Biochemist: The target is a cysteine hydrolase family protein from Comamonadaceae, possibly just one domain of it: MPHSAEVLLLVDVINPLQFPNAGPLLQEAVRAARRIVRLKARLREKGVATIYANDNYGTWHSEFSDILVACQGLAGERGEIARLLAPDAEDLVILKPQHSAFHSTPLLHLLGRMHARRLVIVGFAADMCVMLTATDARMSG

The starting design is a 66-residue minibinder: SSSGGFDITIVLADPGVTRAEARRMVRDAFGDDEDVEVVAVNDDDDDDEVFKGRPRDKIKELNPDN

The predicted pose of the binder on its target:
Amino acid sequence: MPHSAEVLLLVDVINPLQFPNAGPLLQEAVRAARRIVRLKARLREKGVATIYANDNYGTWHSEFSDILVACQGLAGERGEIARLLAPDAEDLVILKPQHSAFHSTPLLHLLGRMHARRLVIVGFAADMCVMLTATDARMSG
Amino acid sequence: SSSGGFDITIVLADPGVTRAEARRMVRDAFGDDEDVEVVAVNDDDDDDEVFKGRPRDKIKELNPDN
Repeated sequence: MPHSAEVLLLVDVINPLQFPNAGPLLQEAVRAARRIVRLKARLREKGVATIYANDNYGTWHSEFSDILVACQGLAGERGEIARLLAPDAEDLVILKPQHSAFHSTPLLHLLGRMHARRLVIVGFAADMCVMLTATDARMSG
Repeated sequence: SSSGGFDITIVLADPGVTRAEARRMVRDAFGDDEDVEVVAVNDDDDDDEVFKGRPRDKIKELNPDN
């Protein structure tokens, strides 16, 4: 497991974006996705590893790849976002059943193996997941 | 300086939340915690830097996602 003192944690970025009133936000979401892609690339140049912590959307039999392919197949901006943000081969992926990426997941163990000390946390409109994840990260260690 | 957990940077790239709302949520959750910072990814194509920001107010409650 490569060491990474700083880790980019992408929360729920592979997301169908089908919540109420999502339509008017989709162009802005594409712009945000492009910024996330550029941030990820810059951090990778500095040796920062990327972990995706993604909601399983209630699908306990699904693999992450099933969720990714489903999102990539969506029309318009939704599919584009999922294609832009698809993990690279070196990225790490965990599925989370609840809001916090730490709750009922191997995330804390994984971060320990990487010797991580700092998290850069980015997510889409479900800020509850981002904030609860950040709260758990501050209380862990 | 760390007090026992991870240092946190929250990046303002969320499409459904304004920059001001995001900063308010961070202040509500973390107050003046020096190990939590909020940064913005600007809309300008040539200015995708990570900037350090500090919460200004001590607001003790999270704004719930509605």

What is the site like?

Structural biologist: It includes the target's R118–G123 strand, the following loop with F124 and A125, and helices on either side. One side presents R35, R38, L39 and R42, the other M131, A134, T135 and R138. The starting binder has no reliable placement on the target. All structures and binding outcomes here are computational predictions, not measurements.

Biochemist: We call the best design so far the parent, and edits always refer to the binder. What happens with F6→H, I10→Y and D44→E?

Structural biologist: This step scores below the parent. It makes loop position 6 and strand position 10 more polar and lengthens a loop acid. Neither design docks convincingly, so contacts cannot assign blame.

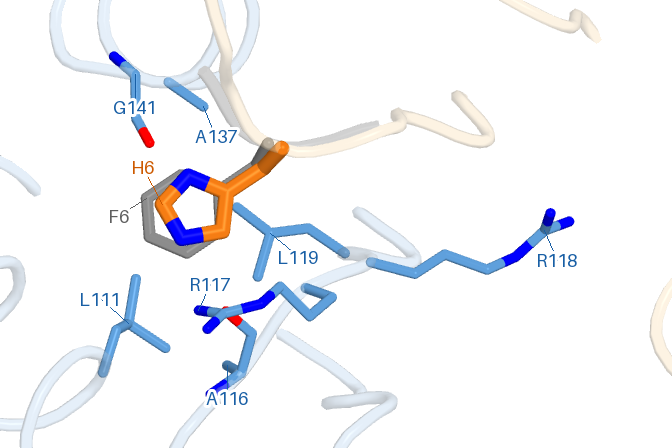
F6→H near target L111, L119 and A137, with the old side chain gray, the new one orange and target residues blue. Throughout, dashed lines are the polar contacts of just the one model drawn; the text counts only contacts that most of the models share.

Biochemist: What about F6→N with D7→G?

Structural biologist: The pair is predicted to bind worse, again without a dependable pose. Asparagine replaces a hydrophobic ring, and glycine may loosen the first strand, but either explanation is conjecture.

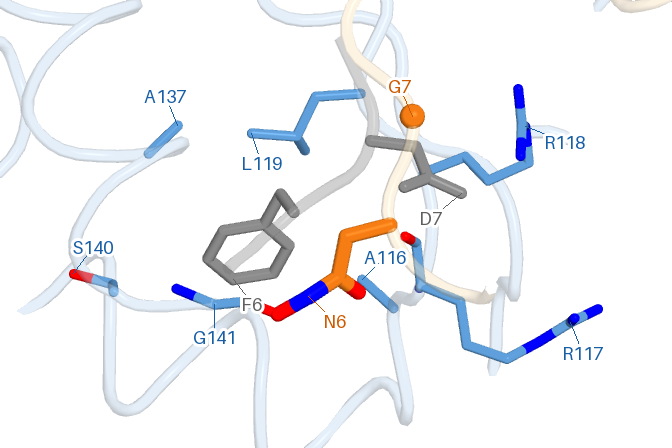
F6→N and D7→G near target R117, R118, L119 and A137.

Biochemist: And G5→S, A13→L and F30→M?

Structural biologist: The score is about level with the parent's. These loop edits add bulk at 5 and 13 and trade a ring for a flexible chain at 30. Placement stays uncertain, and the parent stands.

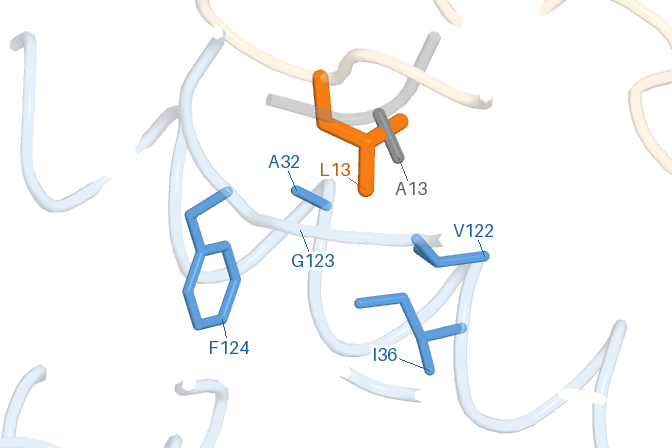
A13→L near target A32, I36, V122 and F124.

Biochemist: What does T9→E do alone?

Structural biologist: Predicted affinity hardly moves. The first strand gains a charge, but there is still no trustworthy interface to judge it against, and the edit is dropped.

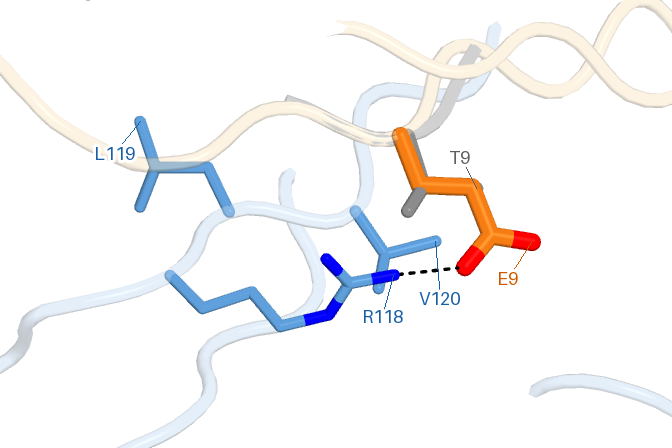
T9→E beside target R118, L119 and V120.

Biochemist: How do F6→V and D65→S fare?

Structural biologist: They are computed to be unfavorable, and the pose remains unresolved. Histidine, asparagine and valine at 6 all appear in losing designs, suggesting that the large nonpolar ring matters, although each comes with other edits.

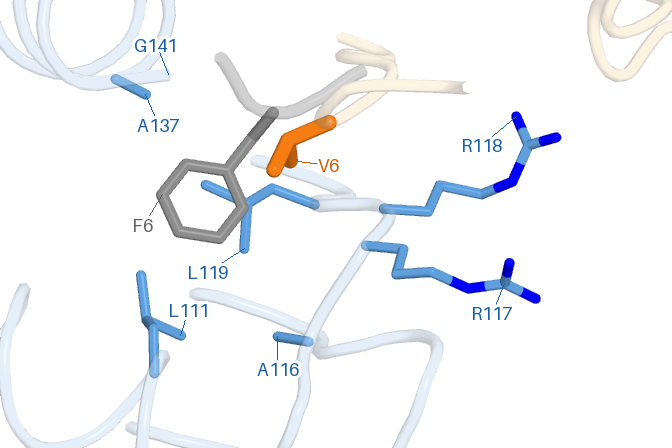
F6→V near target L111, L119 and A137.

Biochemist: And D35→N?

Structural biologist: Predicted affinity rises, and this becomes the parent. A credible pose emerges, with binder loop residue N35 resting against target R138. That contact hardly explains the gain, since aspartate ought to suit an arginine. Perhaps removing a charge beside the binder's D32, D33 and E34 eases repulsion within the loop.

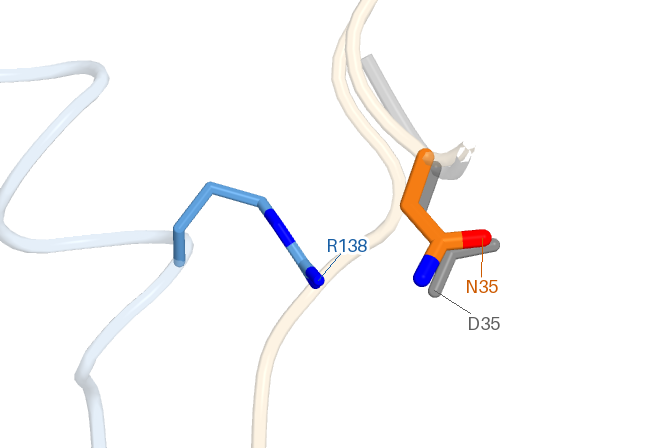
D35→N beside target R138.

Biochemist: What comes of S2→V with F30→W?

Structural biologist: The design is inferior by the score, and its pose becomes uncertain. In the parent, binder S2 has no lasting contact, while F30 lies against target M131, A134, T135 and R138. Tryptophan may be too bulky there, though the edits are not separated.

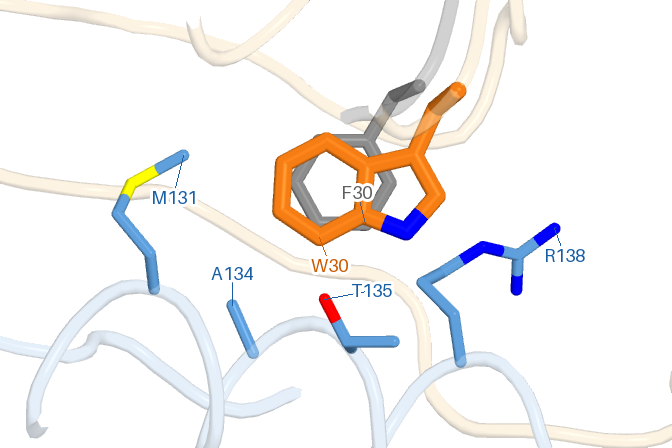
F30→W among target M131, A134, T135 and R138.

Biochemist: Take I8→T, P15→E and N35→T.

Structural biologist: Predicted affinity falls sharply, and the binder no longer docks reliably. All three positions touch the target in the parent: I8 sits against L119, I121, A137 and R138, P15 against E28, and N35 against R138. Threonine at 8 brings a hydroxyl into largely nonpolar surroundings, and glutamate at 15 could repel target E28. Any of the three might contribute.

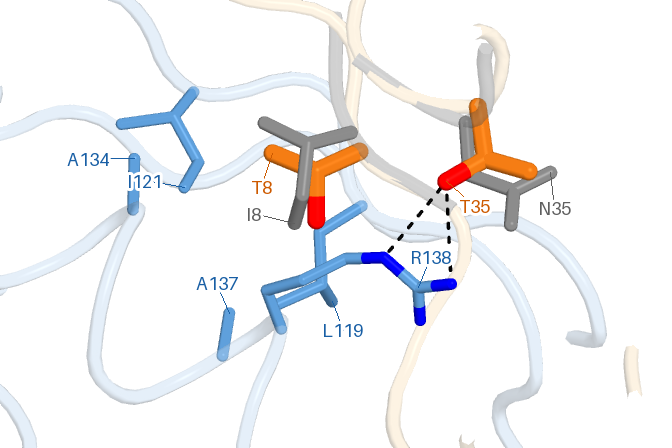
I8→T and N35→T near target L119, I121, A137 and R138.

Biochemist: What about D44→R and F51→W?

Structural biologist: They score much like the parent and are not kept. Loop position 44 makes no persistent contact with either charge. F51, in the binder's second helix, leans on target L39 and R42, whereas tryptophan finds no stable partner. That packing seems dispensable here.

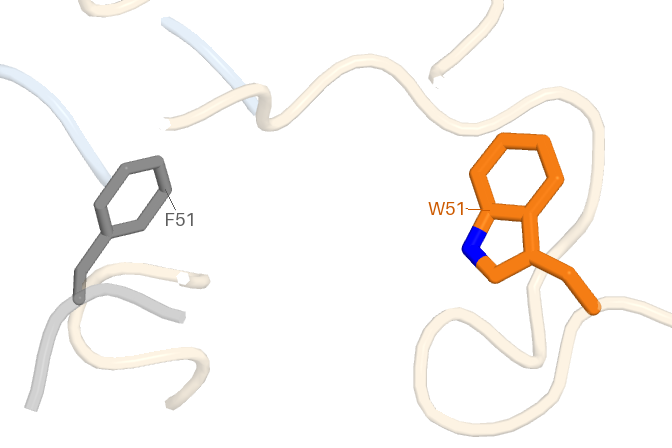
F51→W, with the old binder overlaid on the new pose and no target residue near enough to draw.

Biochemist: And F30→V with V36→K?

Structural biologist: That design is predicted to bind much worse, with no credible pose. Valine at 30 may be too short to cover target M131, A134, T135 and R138 as the ring does. Binder V36, in the second strand, also rests on R138, so lysine could bring like charges together. Their shares of the loss are unknown.

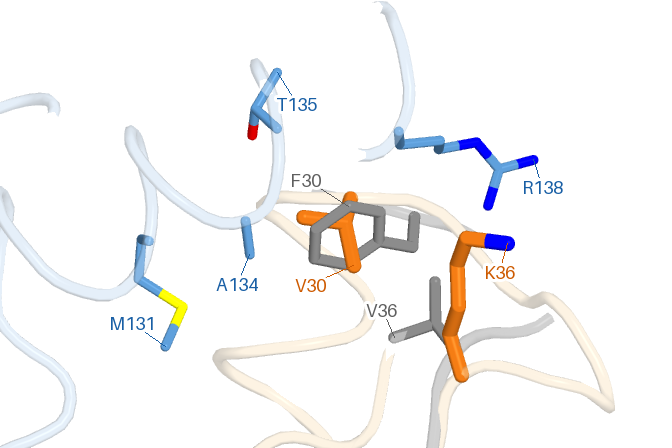
F30→V and V36→K near target M131, A134, T135 and R138.

Biochemist: How does A29→N with F30→Y compare?

Structural biologist: It is computed to be roughly neutral, so the parent stays. Binder A29, in the first helix, only grazes target M131, and asparagine makes fuller contact. Tyrosine lies against M131 and T135 and hydrogen-bonds to T135 and the M131 backbone, but gives up A134 and R138. Binder G5 also loses its backbone bond to target S140, and D7 its salt bridge to R118. Gains and losses may cancel.

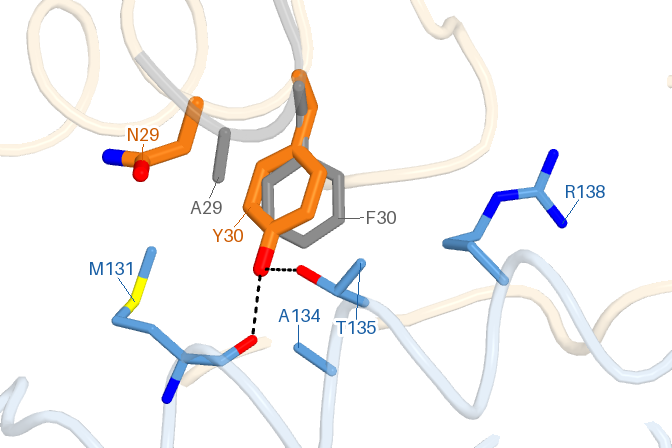
F30→Y and A29→N near target M131, A134, T135 and R138.

Biochemist: What happens with D7→E and A29→R?

Structural biologist: This step scores above the parent, and both edits carry forward. Binder R29 reaches across target M131 and hydrogen-bonds to T135, plausibly because arginine combines a long aliphatic stem with a polar tip. E7 retains the backbone bonds to target R117 and L119 and still lies against R118, though without the salt bridge.

Elsewhere, binder V26 meets target M131, I8 exchanges L119 for A134, A13 leaves I36, and D43 loses its salt bridge to R35. R29 is a tempting explanation, but neither edit is tested alone.

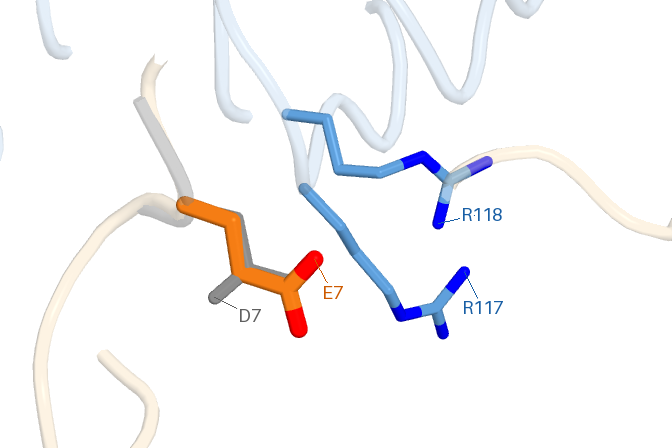
D7→E beside target R117 and R118.

Biochemist: And F30→L, L62→A and N63→R?

Structural biologist: Predicted binding is essentially unchanged, and none is retained. Positions 62 and 63 have no lasting target contact before or after. Leucine at 30 keeps target T135 but loses A134 and R138. Binder A13 regains target I36, while D14 loses its contacts with A125 and A126, and R29 its bond to T135. Evidently an aromatic ring at 30 is not essential.

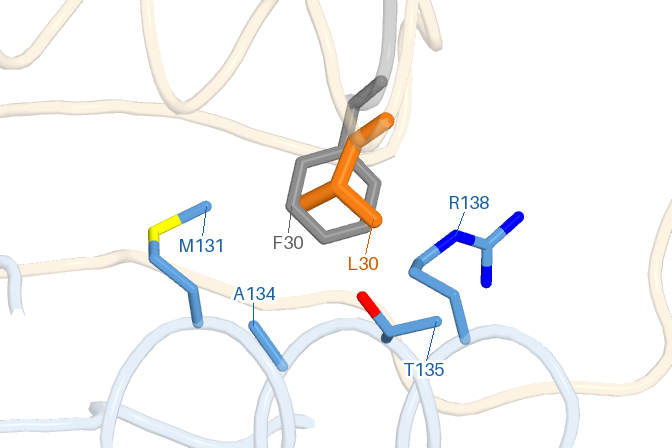
F30→L near target M131, A134, T135 and R138.

Biochemist: What about V50→I with F51→L?

Structural biologist: The score is comparable to the parent's, so neither carries forward. In the second helix, isoleucine reaches target L39 and V120, where valine has no steady contact, and position 51 shifts from L39 to R42 and L43. Binder D44 and D48 form salt bridges with target R38 and R42, respectively. Against that, binder R54 approaches the like-charged target R118, and the R29–T135 and D47–R35 links disappear. The interface rearranges without a net gain.

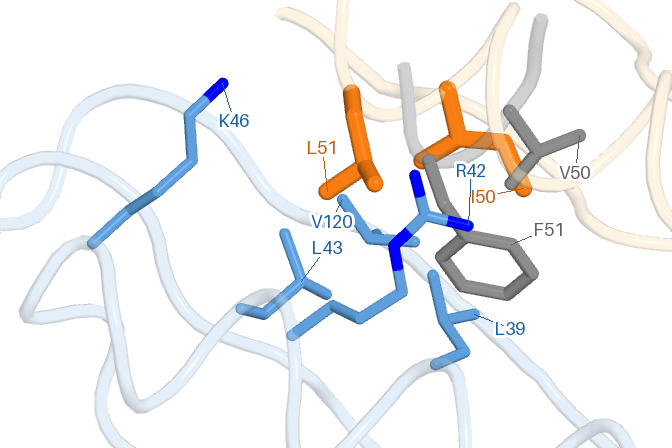
F51→L and V50→I near target L39, R42, L43 and V120, with the old binder overlaid on the new pose.

Biochemist: And V50→I by itself?

Structural biologist: It too leaves predicted affinity about where it is, and is dropped. Isoleucine now merely brushes target L39. Binder D14 loses contact with target F124 and the A126 backbone, and V26 with M131. The extra carbon alone brings no evident benefit.

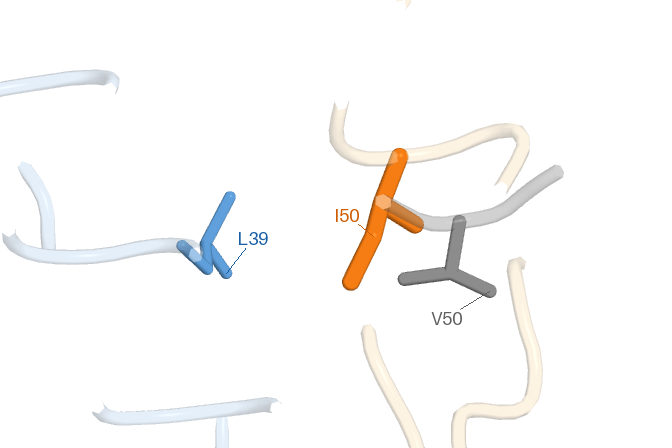
V50→I beside target L39.

Biochemist: What do S3→D, I8→V and D46→M do?

Structural biologist: The result is far superior by the score and becomes the parent. Binder positions 3 and 46 both go from no steady contact to engaging the target. D3, in the opening loop, forms a salt bridge with R138. M46, in the second helix, lies against R35 and L39, where a flexible nonpolar chain should suit both the leucine and the arginine's stem. V8 keeps I121 and R138 but releases A134.

Binder L12 also settles against target A125 and M131, and D14 bonds to the A125 backbone, while D47 loses its salt bridge to R35. The smaller valine may let the strand seat differently, but the credit belongs to the three edits together.

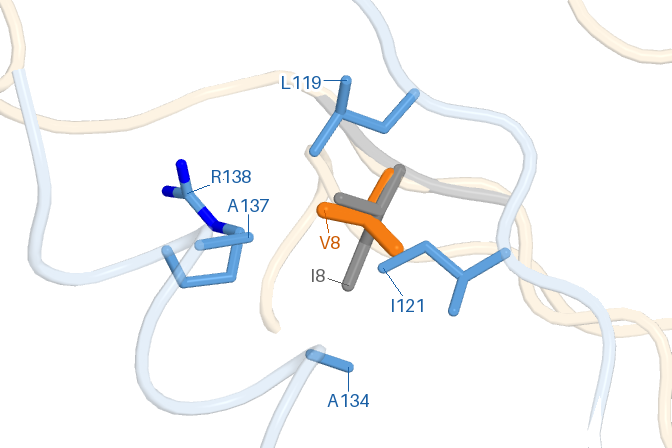
I8→V among target L119, I121, A134, A137 and R138.

Biochemist: Which design is best overall?

Structural biologist: That one, carrying S3→D, D7→E, I8→V, A29→R, D35→N and D46→M. It has a confidently modelled interface and is predicted to bind far better than the start: SSDGGFEVTIVLADPGVTRAEARRMVRDRFGDDENVEVVAVNDDDMDDEVFKGRPRDKIKELNPDN

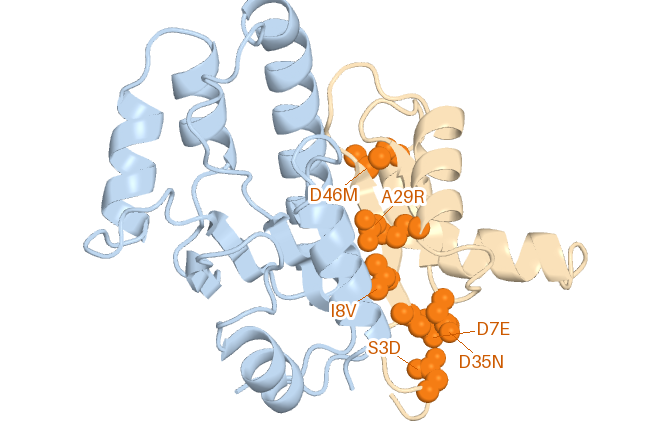
The whole final complex, with the target pale blue, the binder pale orange and side chains that differ from the start as orange spheres.

Biochemist: So what does this target want from a binder?

Structural biologist: The predictions favor a strand that pairs with the target's own. Binder E7, T9, V11 and A13 make backbone hydrogen bonds along target R117, L119, I121 and G123, with nonpolar side chains at 8, 10 and 12 between them. Just ahead of that strand, they favor phenylalanine at 6, nestled among target F102, L108, L111, L119 and A137.

On one flank, binder R29 covers target M131, and F30 covers A134, T135 and R138, with tyrosine or leucine tolerated at 30. Target R138 is met by the acids D3 and D33 and the neutral N35 and V36. The switch to asparagine at 35 is the only gain traced to a single edit. On the other flank, nonpolar M46 and V50 cover target L39, while D47 pairs with R38 and R42.

The predictions argue against smaller or more polar residues at binder position 6, threonine at 8 or 35, glutamate at 15, tryptophan or valine at 30, and lysine at 36. Each warning comes from combined edits, so it remains provisional. Extra contacts around 50 and 51 bring no predicted gain in the variants tried, so a new contact should be weighed against whatever is lost elsewhere.